Our target is a bacterial polymerase nucleotidyl transferase domain-containing protein: MRKKVMNIKEFKKIAIPACEKFKVKRLDVFGSLARGETNSKSDVDLLVEFNDPPHELSKRFFGLLHYLEDSLETRIDLLTSSNLKNPYFREKALRERQTVYER

Our starting binder is a nanobody: EVQLVESGGGVVQPGGSLRLSCAASGFTSRQYKLYWYRQAAGIERELIAAINSRGITYYVDSVKGRFTISRDNSENTMYLQMNSLRAEDTGLYYCATRRPRRGGGTKEYWGQGTLVTVSS

This is the structural model for those sequences.
């Protein structure tokens, strides 16, 4: 599959099955994809939330990350809310975010 | 081509510490994730820690609070500081990275491994 400039609709086609497989509660995009400003060098910036029961979270996190990397020809930057410690980065990411999956 | 070389393994008593290094070369940019995996005898290699290009770290529960991953971009070297070591930490430790592959998927790069033995 040749790489192309990603949009949210195309991303959702890959992301929704991935979120179901790894039991994701919520997945948001932020950054250039959320702003519609992607180019061939852009990372796909993601914010993930998993269900509260604390089991196999590490496997689910890296399973999701690697599944998306394997499916796309672009770098994936997958974060949780606890990774958003810098208040300026946190505020920008939360303001920009667009939900692509929620269950 | 990407090359990863681990060092720093050895024999240590329970409760002891070791610091592993992963020297990385062959990258054209610093925008890559680095991983530590370990493999105990008779089980599959497991991911234990990761650091992304933003310096954000991730740990599995079994090592959280005891192991610290860090990265020295000036020397293209990743470190794993291992404290409070336990017998179950014994195994072969690998560093790894993943890069997008032309035509889809990813290519994985692995070091040779460095042996850690925690023995009473």
């Amino acid at each position: 599959m040749r790489k192309k400039v990603m949009n949210i609709k195309e991303f959702k086609k890959i992301a929704i099955p991935a979120c179901e497989k790894f039991k994701v509660k919520r997945l948001d995009v932020f950054g250039s994809l959320a702003r519609g400003e992607t180019n061939s060098k852009s990372d796909v910036d993601l914010l993930v939330e998993f269900n509260d029961p604390p089991h196999e979270l590490s496997k689910r996190f890296f399973g999701l990350l690697h599944y998306l990397e394997d499916s796309l020809e672009t770098r994936i930057d997958l974060l949780t809310s606890s990774n958003l410690k810098n208040p300026y980065f946190r505020e920008k990411a939360l303001r920009e975010r667009q939900t692509v999956y929620e269950r | 081509e990407v090359q990863l070389v681990e060092s720093g393994g050895g024999v240590v008593q329970p409760g002891g510490s070791l610091r592993l290094s992963c020297a990385a070369s062959g990258f054209t940019s610093r925008q890559y994730k680095l991983y530590w995996y370990r493999q105990a005898a008779g089980i599959e290699r497991e991911l234990i820690a990761a650091i992304n290009s933003r310096g954000i770290t991730y740990y599995v529960d079994s090592v959280k609070g005891r192991f610290t991953i860090s990265r020295d971009n000036s020397e293209n070297t990743m470190y794993l500081q291992m404290n409070s070591l336990r017998a179950e930490d014994t195994g072969l430790y690998y560093c790894a990275t993943r890069r997008p592959r032309r035509g889809g998927g990813t290519k994985e790069y692995w070091g040779q491994g460095t042996l850690v033995t925690v023995s009473s």

Nothing here comes from an assay: the structures and all effects on binding are model predictions. Numbering runs sequentially along each chain, without an antibody scheme.

Let's walk across the site. The target's helical Phe61, Phe62, Leu65 and His66 form a largely nonpolar patch, met by binder Lys33, Tyr35, Leu47, Ala50 and Tyr58. Beside it, target Glu69 and Asp70 pair with binder Arg98, and Glu69 also with binder Lys33. On the target's strands, Asp45 and Asp77 face binder Arg54, while the loop carrying Glu73, Thr74 and Arg75 lies alongside the binder's CDR3.

We compare each mutant with the baseline, meaning the best design so far. Substitutions are always in the binder.

## Mutant 1

It seems that p.Gly104Asn, placed in the starting design, favors predicted binding. Either residue only grazes the target, so the benefit may come from reshaping CDR3. Binder Pro100 gains contact with target Glu69, and the binder's Gly105 backbone bonds to target Glu73, although binder Asn52 and Thr106 give up contacts. This becomes our baseline.

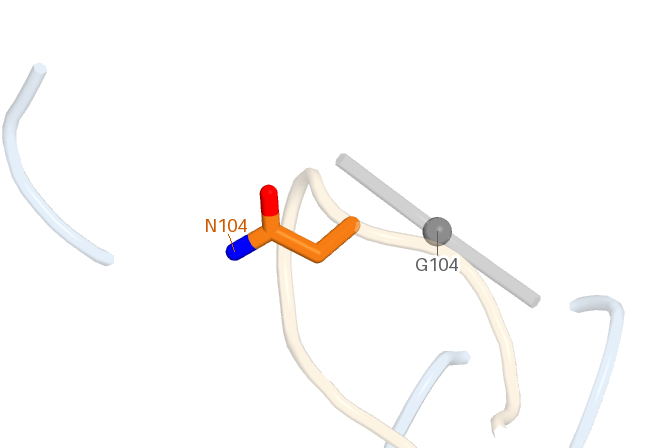
Here is p.Gly104Asn, old binder laid onto the new pose, with old in gray, new in orange and blue reserved for target residues, none close enough to draw. Here and below, any dashes link polar atoms that lie close in one sampled model; only those that persist from model to model count as bonds in the text.

## Mutant 2

Once p.Arg98Tyr + p.Arg102Tyr is introduced, the predicted interaction weakens drastically, leaving no reliable pose. In the baseline, Arg98 rests on target His66 and forms salt bridges with Glu69 and Asp70, while Arg102 reaches target Lys3 and the Lys4 backbone. Tyrosine supplies no positive charge, but we cannot separate these CDR3 changes here.

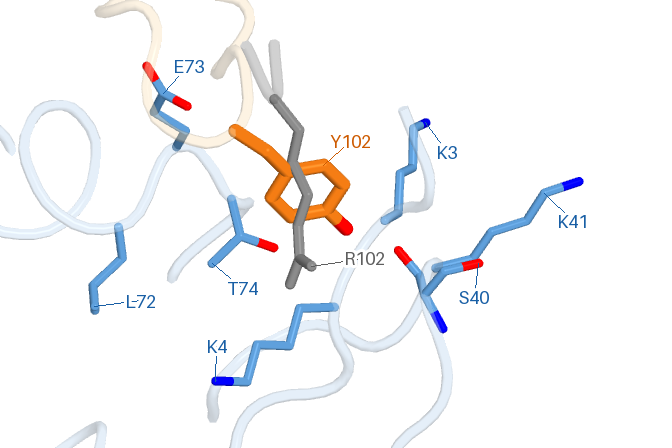
We see p.Arg102Tyr laid onto the earlier pose, near target Lys3, Lys4 and Glu73.

## Mutant 3

Against the baseline, p.Arg98Gln + p.Arg101Glu sharply lowers computed affinity. The binder cannot be placed with confidence. Neutral glutamine cannot form Arg98's salt bridges, and glutamate puts a negative charge where Arg101 skimmed target Glu73. Both plausibly suit this acidic surface poorly.

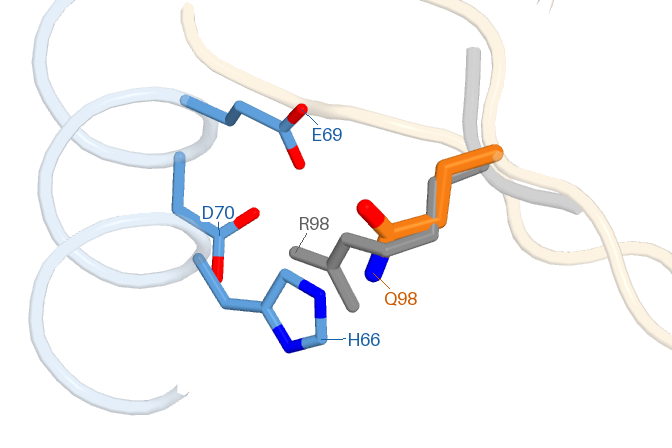
Overlaid on the earlier pose, p.Arg98Gln appears with target His66, Glu69 and Asp70.

## Mutant 4

Now p.Arg98His. The predicted outcome is a large loss of affinity, again without a trustworthy pose. This time position 98 is isolated. Histidine is shorter than arginine and mostly uncharged, so it probably cannot bridge target Glu69 and Asp70.

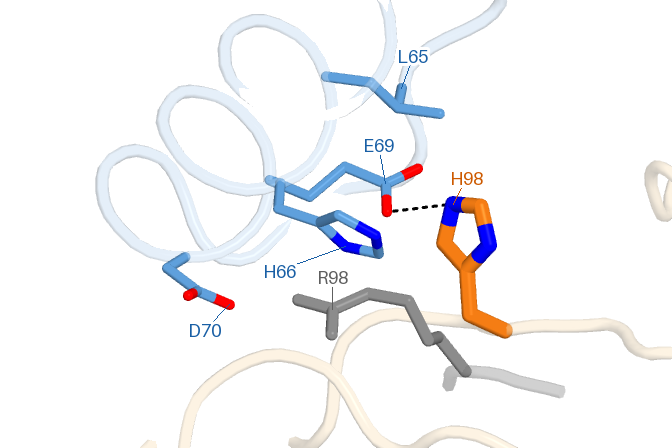
Target Leu65, His66, Glu69 and Asp70 surround p.Arg98His.

## Mutant 5

It seems that p.Ile56Leu + p.Gly105Asp is unfavorable to modelled binding. In CDR2, residue 56 shifts from target Asn83 to Leu79. In CDR3, residue 105 loses its backbone hydrogen bond to target Glu73. Aspartate may be unwelcome near the target's acids, though either substitution could be responsible.

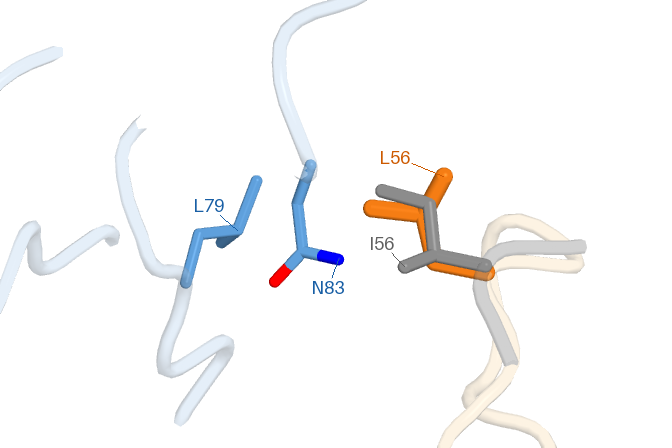
Here p.Ile56Leu sits beside target Leu79 and Asn83.

## Mutant 6

Once p.Arg54Leu + p.Tyr58Thr enters CDR2, the computed interaction weakens. Leucine forfeits the salt bridges to target Asp45 and Asp77. Threonine still meets target Phe61 and Phe62, but loses tyrosine's hydrogen bonds to target Asn83 and the Leu78 backbone. New bonds from binder Ser53 to target Asp43 and Asp77 apparently do not compensate.

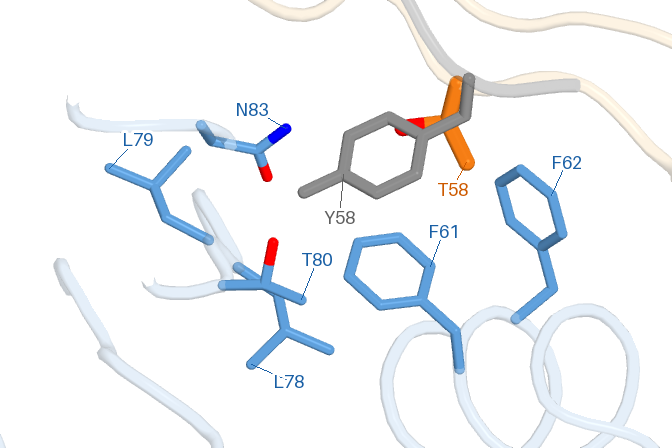
We see p.Tyr58Thr among target Phe61, Phe62, Leu78 and Asn83.

## Mutant 7

Relative to the baseline, p.Tyr35Leu + p.Pro100Asn lowers predicted affinity. Tyr35, in CDR1, lies against target Phe62 and His66, whereas leucine hardly reaches His66. In CDR3, Asn100 keeps target Glu73 and Thr74 but lets go of Glu69. Binder Lys33 and Gly105 also lose hydrogen bonds, so the cost may be spread out.

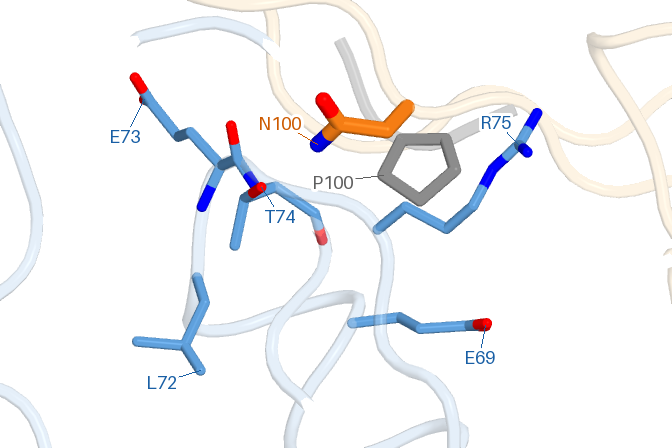
This is p.Pro100Asn with target Glu69, Glu73 and Thr74.

## Mutant 8

For p.Arg101His + p.Gly105Tyr, the prediction is a loss of affinity. Residue 101 stays at the fringe of target Glu73, while residue 105 loses its backbone bond to that glutamate. Two very different replacements of Gly105 now share this loss, which hints that the loop prefers glycine, although neither comes alone.

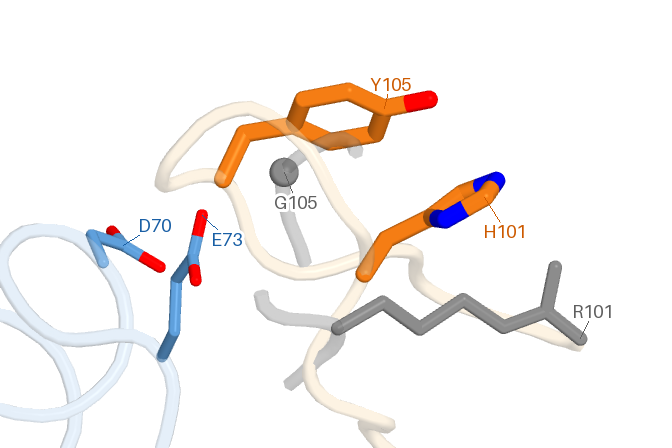
Target Asp70 and Glu73 accompany p.Arg101His + p.Gly105Tyr.

## Mutant 9

It seems that p.Tyr58Asn + p.Asn104Val favors computed binding. Though smaller than tyrosine, Asn58 keeps the contact with target Phe61 and Phe62 and the hydrogen bond to Asn83, dropping the bond to Leu78. Val104 remains peripheral. Binder Asn52 regains its bond to target Asp77, and binder Arg102 takes over from Gly105 in bonding to target Glu73, so the gain may be indirect. Both substitutions join the baseline.

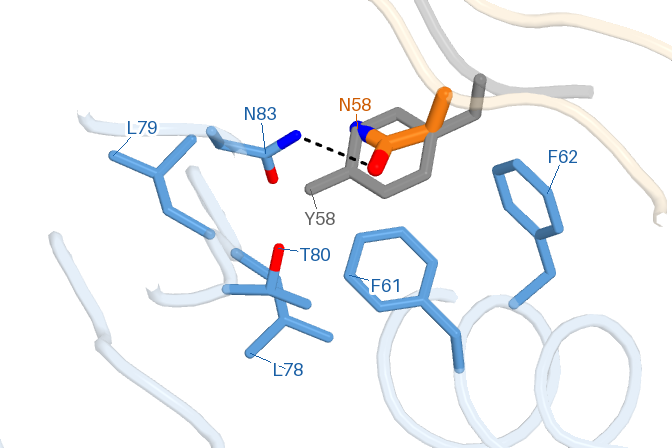
Here is p.Tyr58Asn near target Phe61, Phe62, Leu78 and Asn83.

## Mutant 10

Once p.Thr57Pro + p.Arg99Ile is added, the modelled interaction strengthens. The contacts explain little: proline gives up a backbone bond to target Asn83, and residue 99 has no stable partner before or after. Proline may stiffen CDR2, and removing Arg99 may ease repulsion near target Arg75, which binder Tyr32 now contacts. We carry both forward.

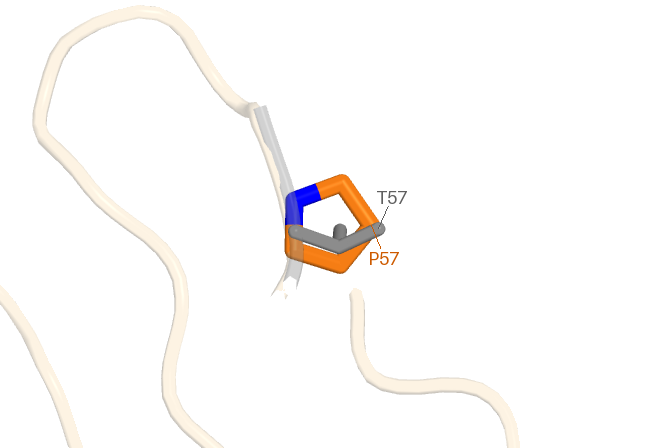
This is p.Thr57Pro, with no target residue within drawing range.

## Mutant 11

Against this new baseline, p.Pro57Leu lowers expected affinity. Both residues merely brush target Asn83. With contacts unchanged, we might infer that proline's ring helps by restraining the CDR2 backbone.

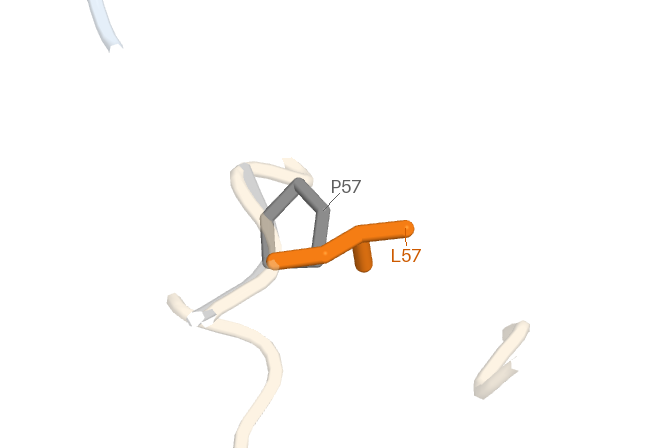
We see p.Pro57Leu, with no target residue near enough to show.

## Mutant 12

Next, p.Arg98Thr + p.Arg102Tyr. The predicted outcome is a steep loss of affinity, with no dependable pose. Threonine lacks the reach and charge to pair with target Glu69 and Asp70. We also remove Arg102, which in this baseline contacts target Lys3, Ser40 and Glu73.

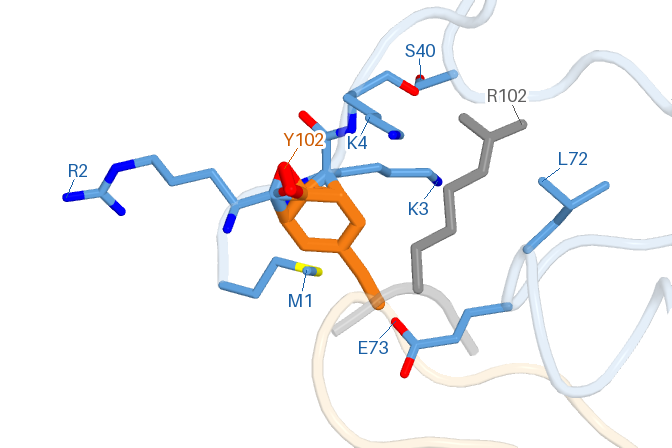
Here p.Arg102Tyr appears with target Lys3, Ser40 and Glu73.

## Mutant 13

It seems that p.Tyr35Lys works against predicted binding. Lysine still hydrogen-bonds to target His66, but the ring's packing against target Phe62 and His66 is gone, as is binder Thr106's bond to target Asp70. A hydrogen bond alone appears insufficient at position 35.

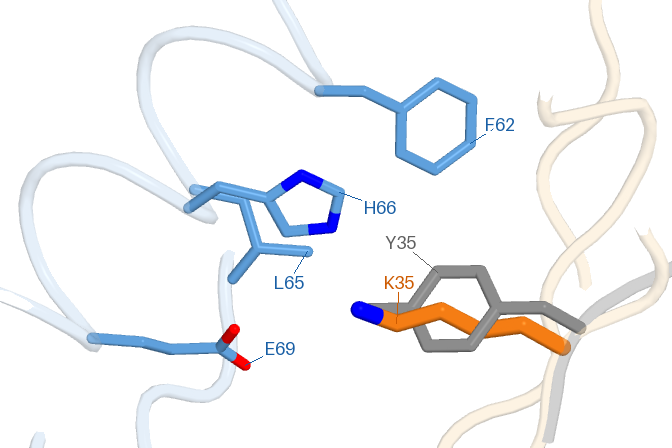
Target Phe62, Leu65, His66 and Glu69 frame p.Tyr35Lys.

## Mutant 14

Once p.Tyr35Phe is introduced, the predicted interaction persists essentially unaltered. Phenylalanine loses the hydrogen bond and the contact with target Phe62, yet still lies against target His66. Since leucine and lysine both lose that packing, an aromatic ring against His66 looks like the useful feature. The baseline keeps tyrosine.

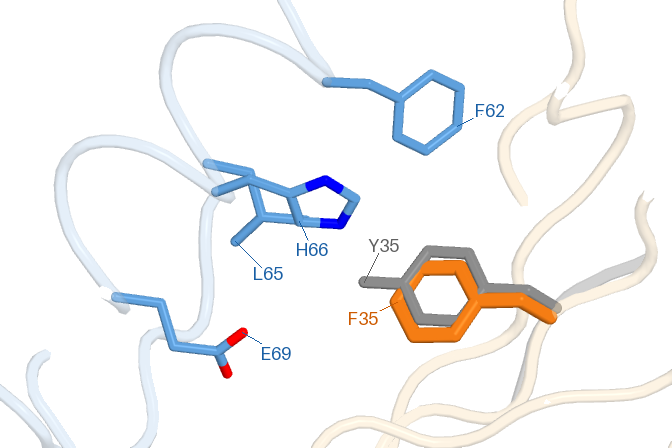
Here is p.Tyr35Phe facing target Phe62, Leu65, His66 and Glu69.

## Mutant 15

Compared with the baseline, p.Pro100Asp + p.Arg102Thr greatly lowers modelled affinity. Asp100 gains a salt bridge to target Arg2 but loses proline's contact with target Arg75. Thr102 holds none of arginine's contacts with target Lys3, Ser40 and Glu73. Binder Tyr32, Lys33 and Tyr35 lose packing too, suggesting a disturbance that spreads from CDR3 to CDR1.

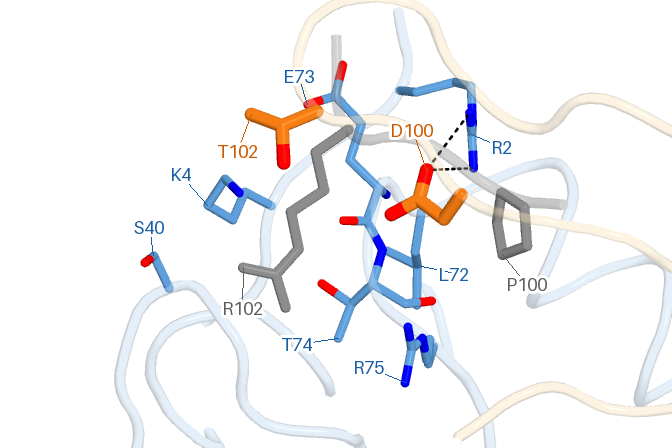
We see p.Pro100Asp + p.Arg102Thr with target Arg2, Ser40, Glu73 and Arg75.

## Mutant 16

For p.Ser53Thr + p.Arg102Tyr, the prediction is about the same affinity. In CDR2, Thr53 just reaches target Asp43, where serine had no lasting contact. Tyr102 trades target Ser40 for Arg2, keeping Lys3 and the backbone bond to Glu73. Tyrosine thus looks tolerable here, pointing to Arg98 as the main loss in mutants 2 and 12. The baseline stands.

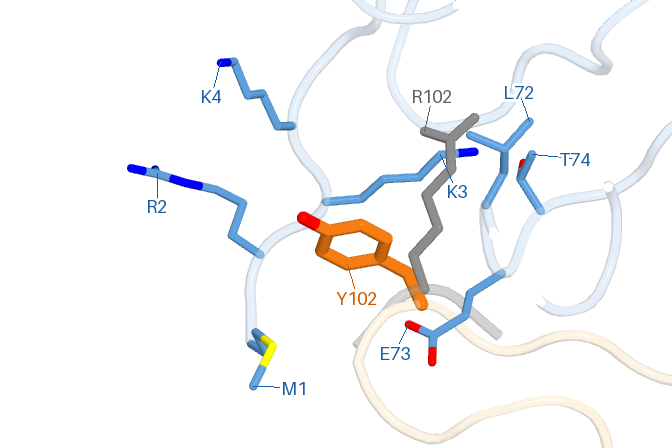
This view places p.Arg102Tyr by target Arg2, Lys3 and Glu73.

## Mutant 17

It seems that p.Arg54Val + p.Arg98Gln is highly unfavorable to computed binding. No convincing pose emerges. The pair removes the arginines serving both acidic patches, target Asp45 with Asp77 and Glu69 with Asp70, although losing Arg98 might be enough.

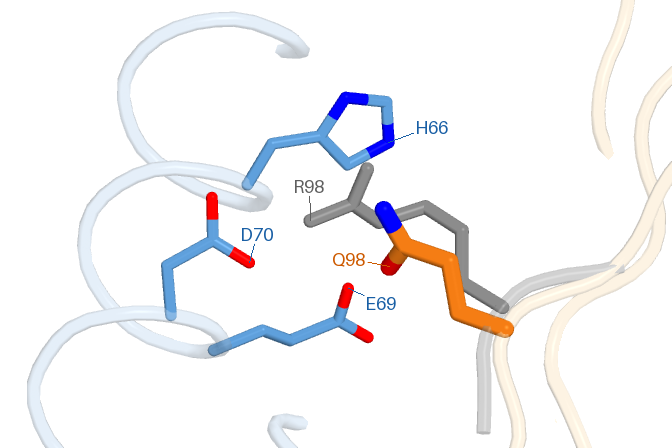
Here p.Arg98Gln is laid onto the earlier pose beside target His66, Glu69 and Asp70.

## Mutant 18

Once p.Asn58Tyr + p.Thr106Ser is in place, the expected interaction weakens. The returning tyrosine engages target Ser58 and Phe62, abandoning Phe61 and Asn83. In CDR3, Ser106 still bonds to target Asp70 but no longer to the Glu69 backbone. This fits a preference for asparagine at 58 without isolating it.

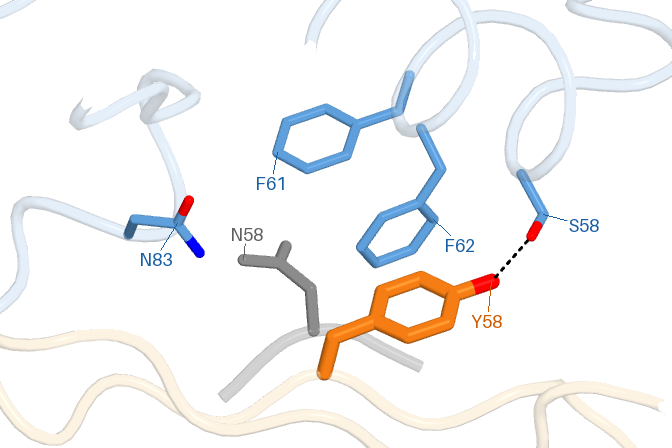
Target Ser58, Phe61, Phe62 and Asn83 surround p.Asn58Tyr.

## Mutant 19

Against the baseline, p.Gly103Ile lowers predicted affinity. Glycine's backbone bond to target Glu73 disappears, and binder Tyr35, Pro100 and Thr106 also shed contacts. A bulky, branched residue probably hinders the turn that glycine allows in CDR3.

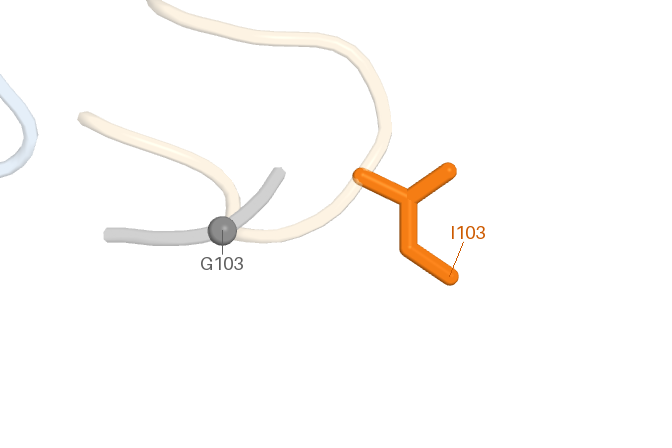
We see p.Gly103Ile, old binder laid onto the new pose, with no target residue close enough to draw.

## What this target wants

Our best design is mutant 10, predicted to bind far better than the start. It carries p.Thr57Pro + p.Tyr58Asn + p.Arg99Ile + p.Gly104Val.

Its sequence is: EVQLVESGGGVVQPGGSLRLSCAASGFTSRQYKLYWYRQAAGIERELIAAINSRGIPNYVDSVKGRFTISRDNSENTMYLQMNSLRAEDTGLYYCATRIPRRGVGTKEYWGQGTLVTVSS

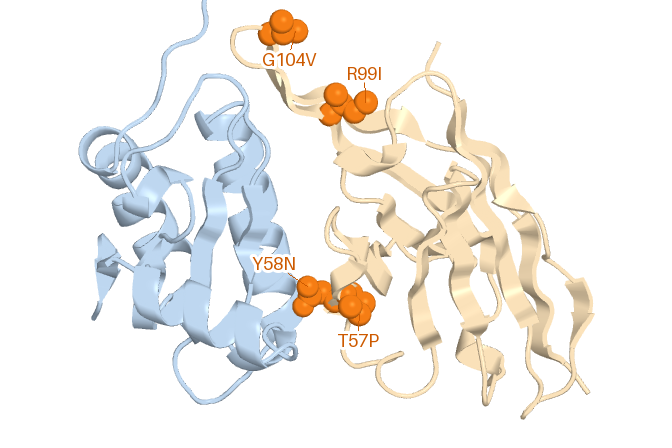
The whole complex shows the target in pale blue, the binder in pale orange and side chains that differ from the start as orange spheres.

Above all, the predictions favor arginine at binder position 98, long and charged enough to bridge target Glu69 and Asp70. They favor an aromatic ring at 35 against target His66, glycine at 103, and proline over leucine at 57. From paired substitutions, and so less firmly, they favor binder Arg54 opposite target Asp45 and Asp77, binder Asn58 beside the target's phenylalanines, and Pro100 and Gly105 in CDR3. Binder Ile99 and Val104 accompany predicted gains with little direct contact, and position 102 appears to accept arginine or tyrosine. Binder Lys33, Leu47 and Ala50 also line the interface, but are never varied.

The changes to avoid, on these predictions, are stripping positive charge from the residues facing the acidic patches, removing the ring at 35, adding acids to CDR3, and putting bulk on the glycines at 103 and 105.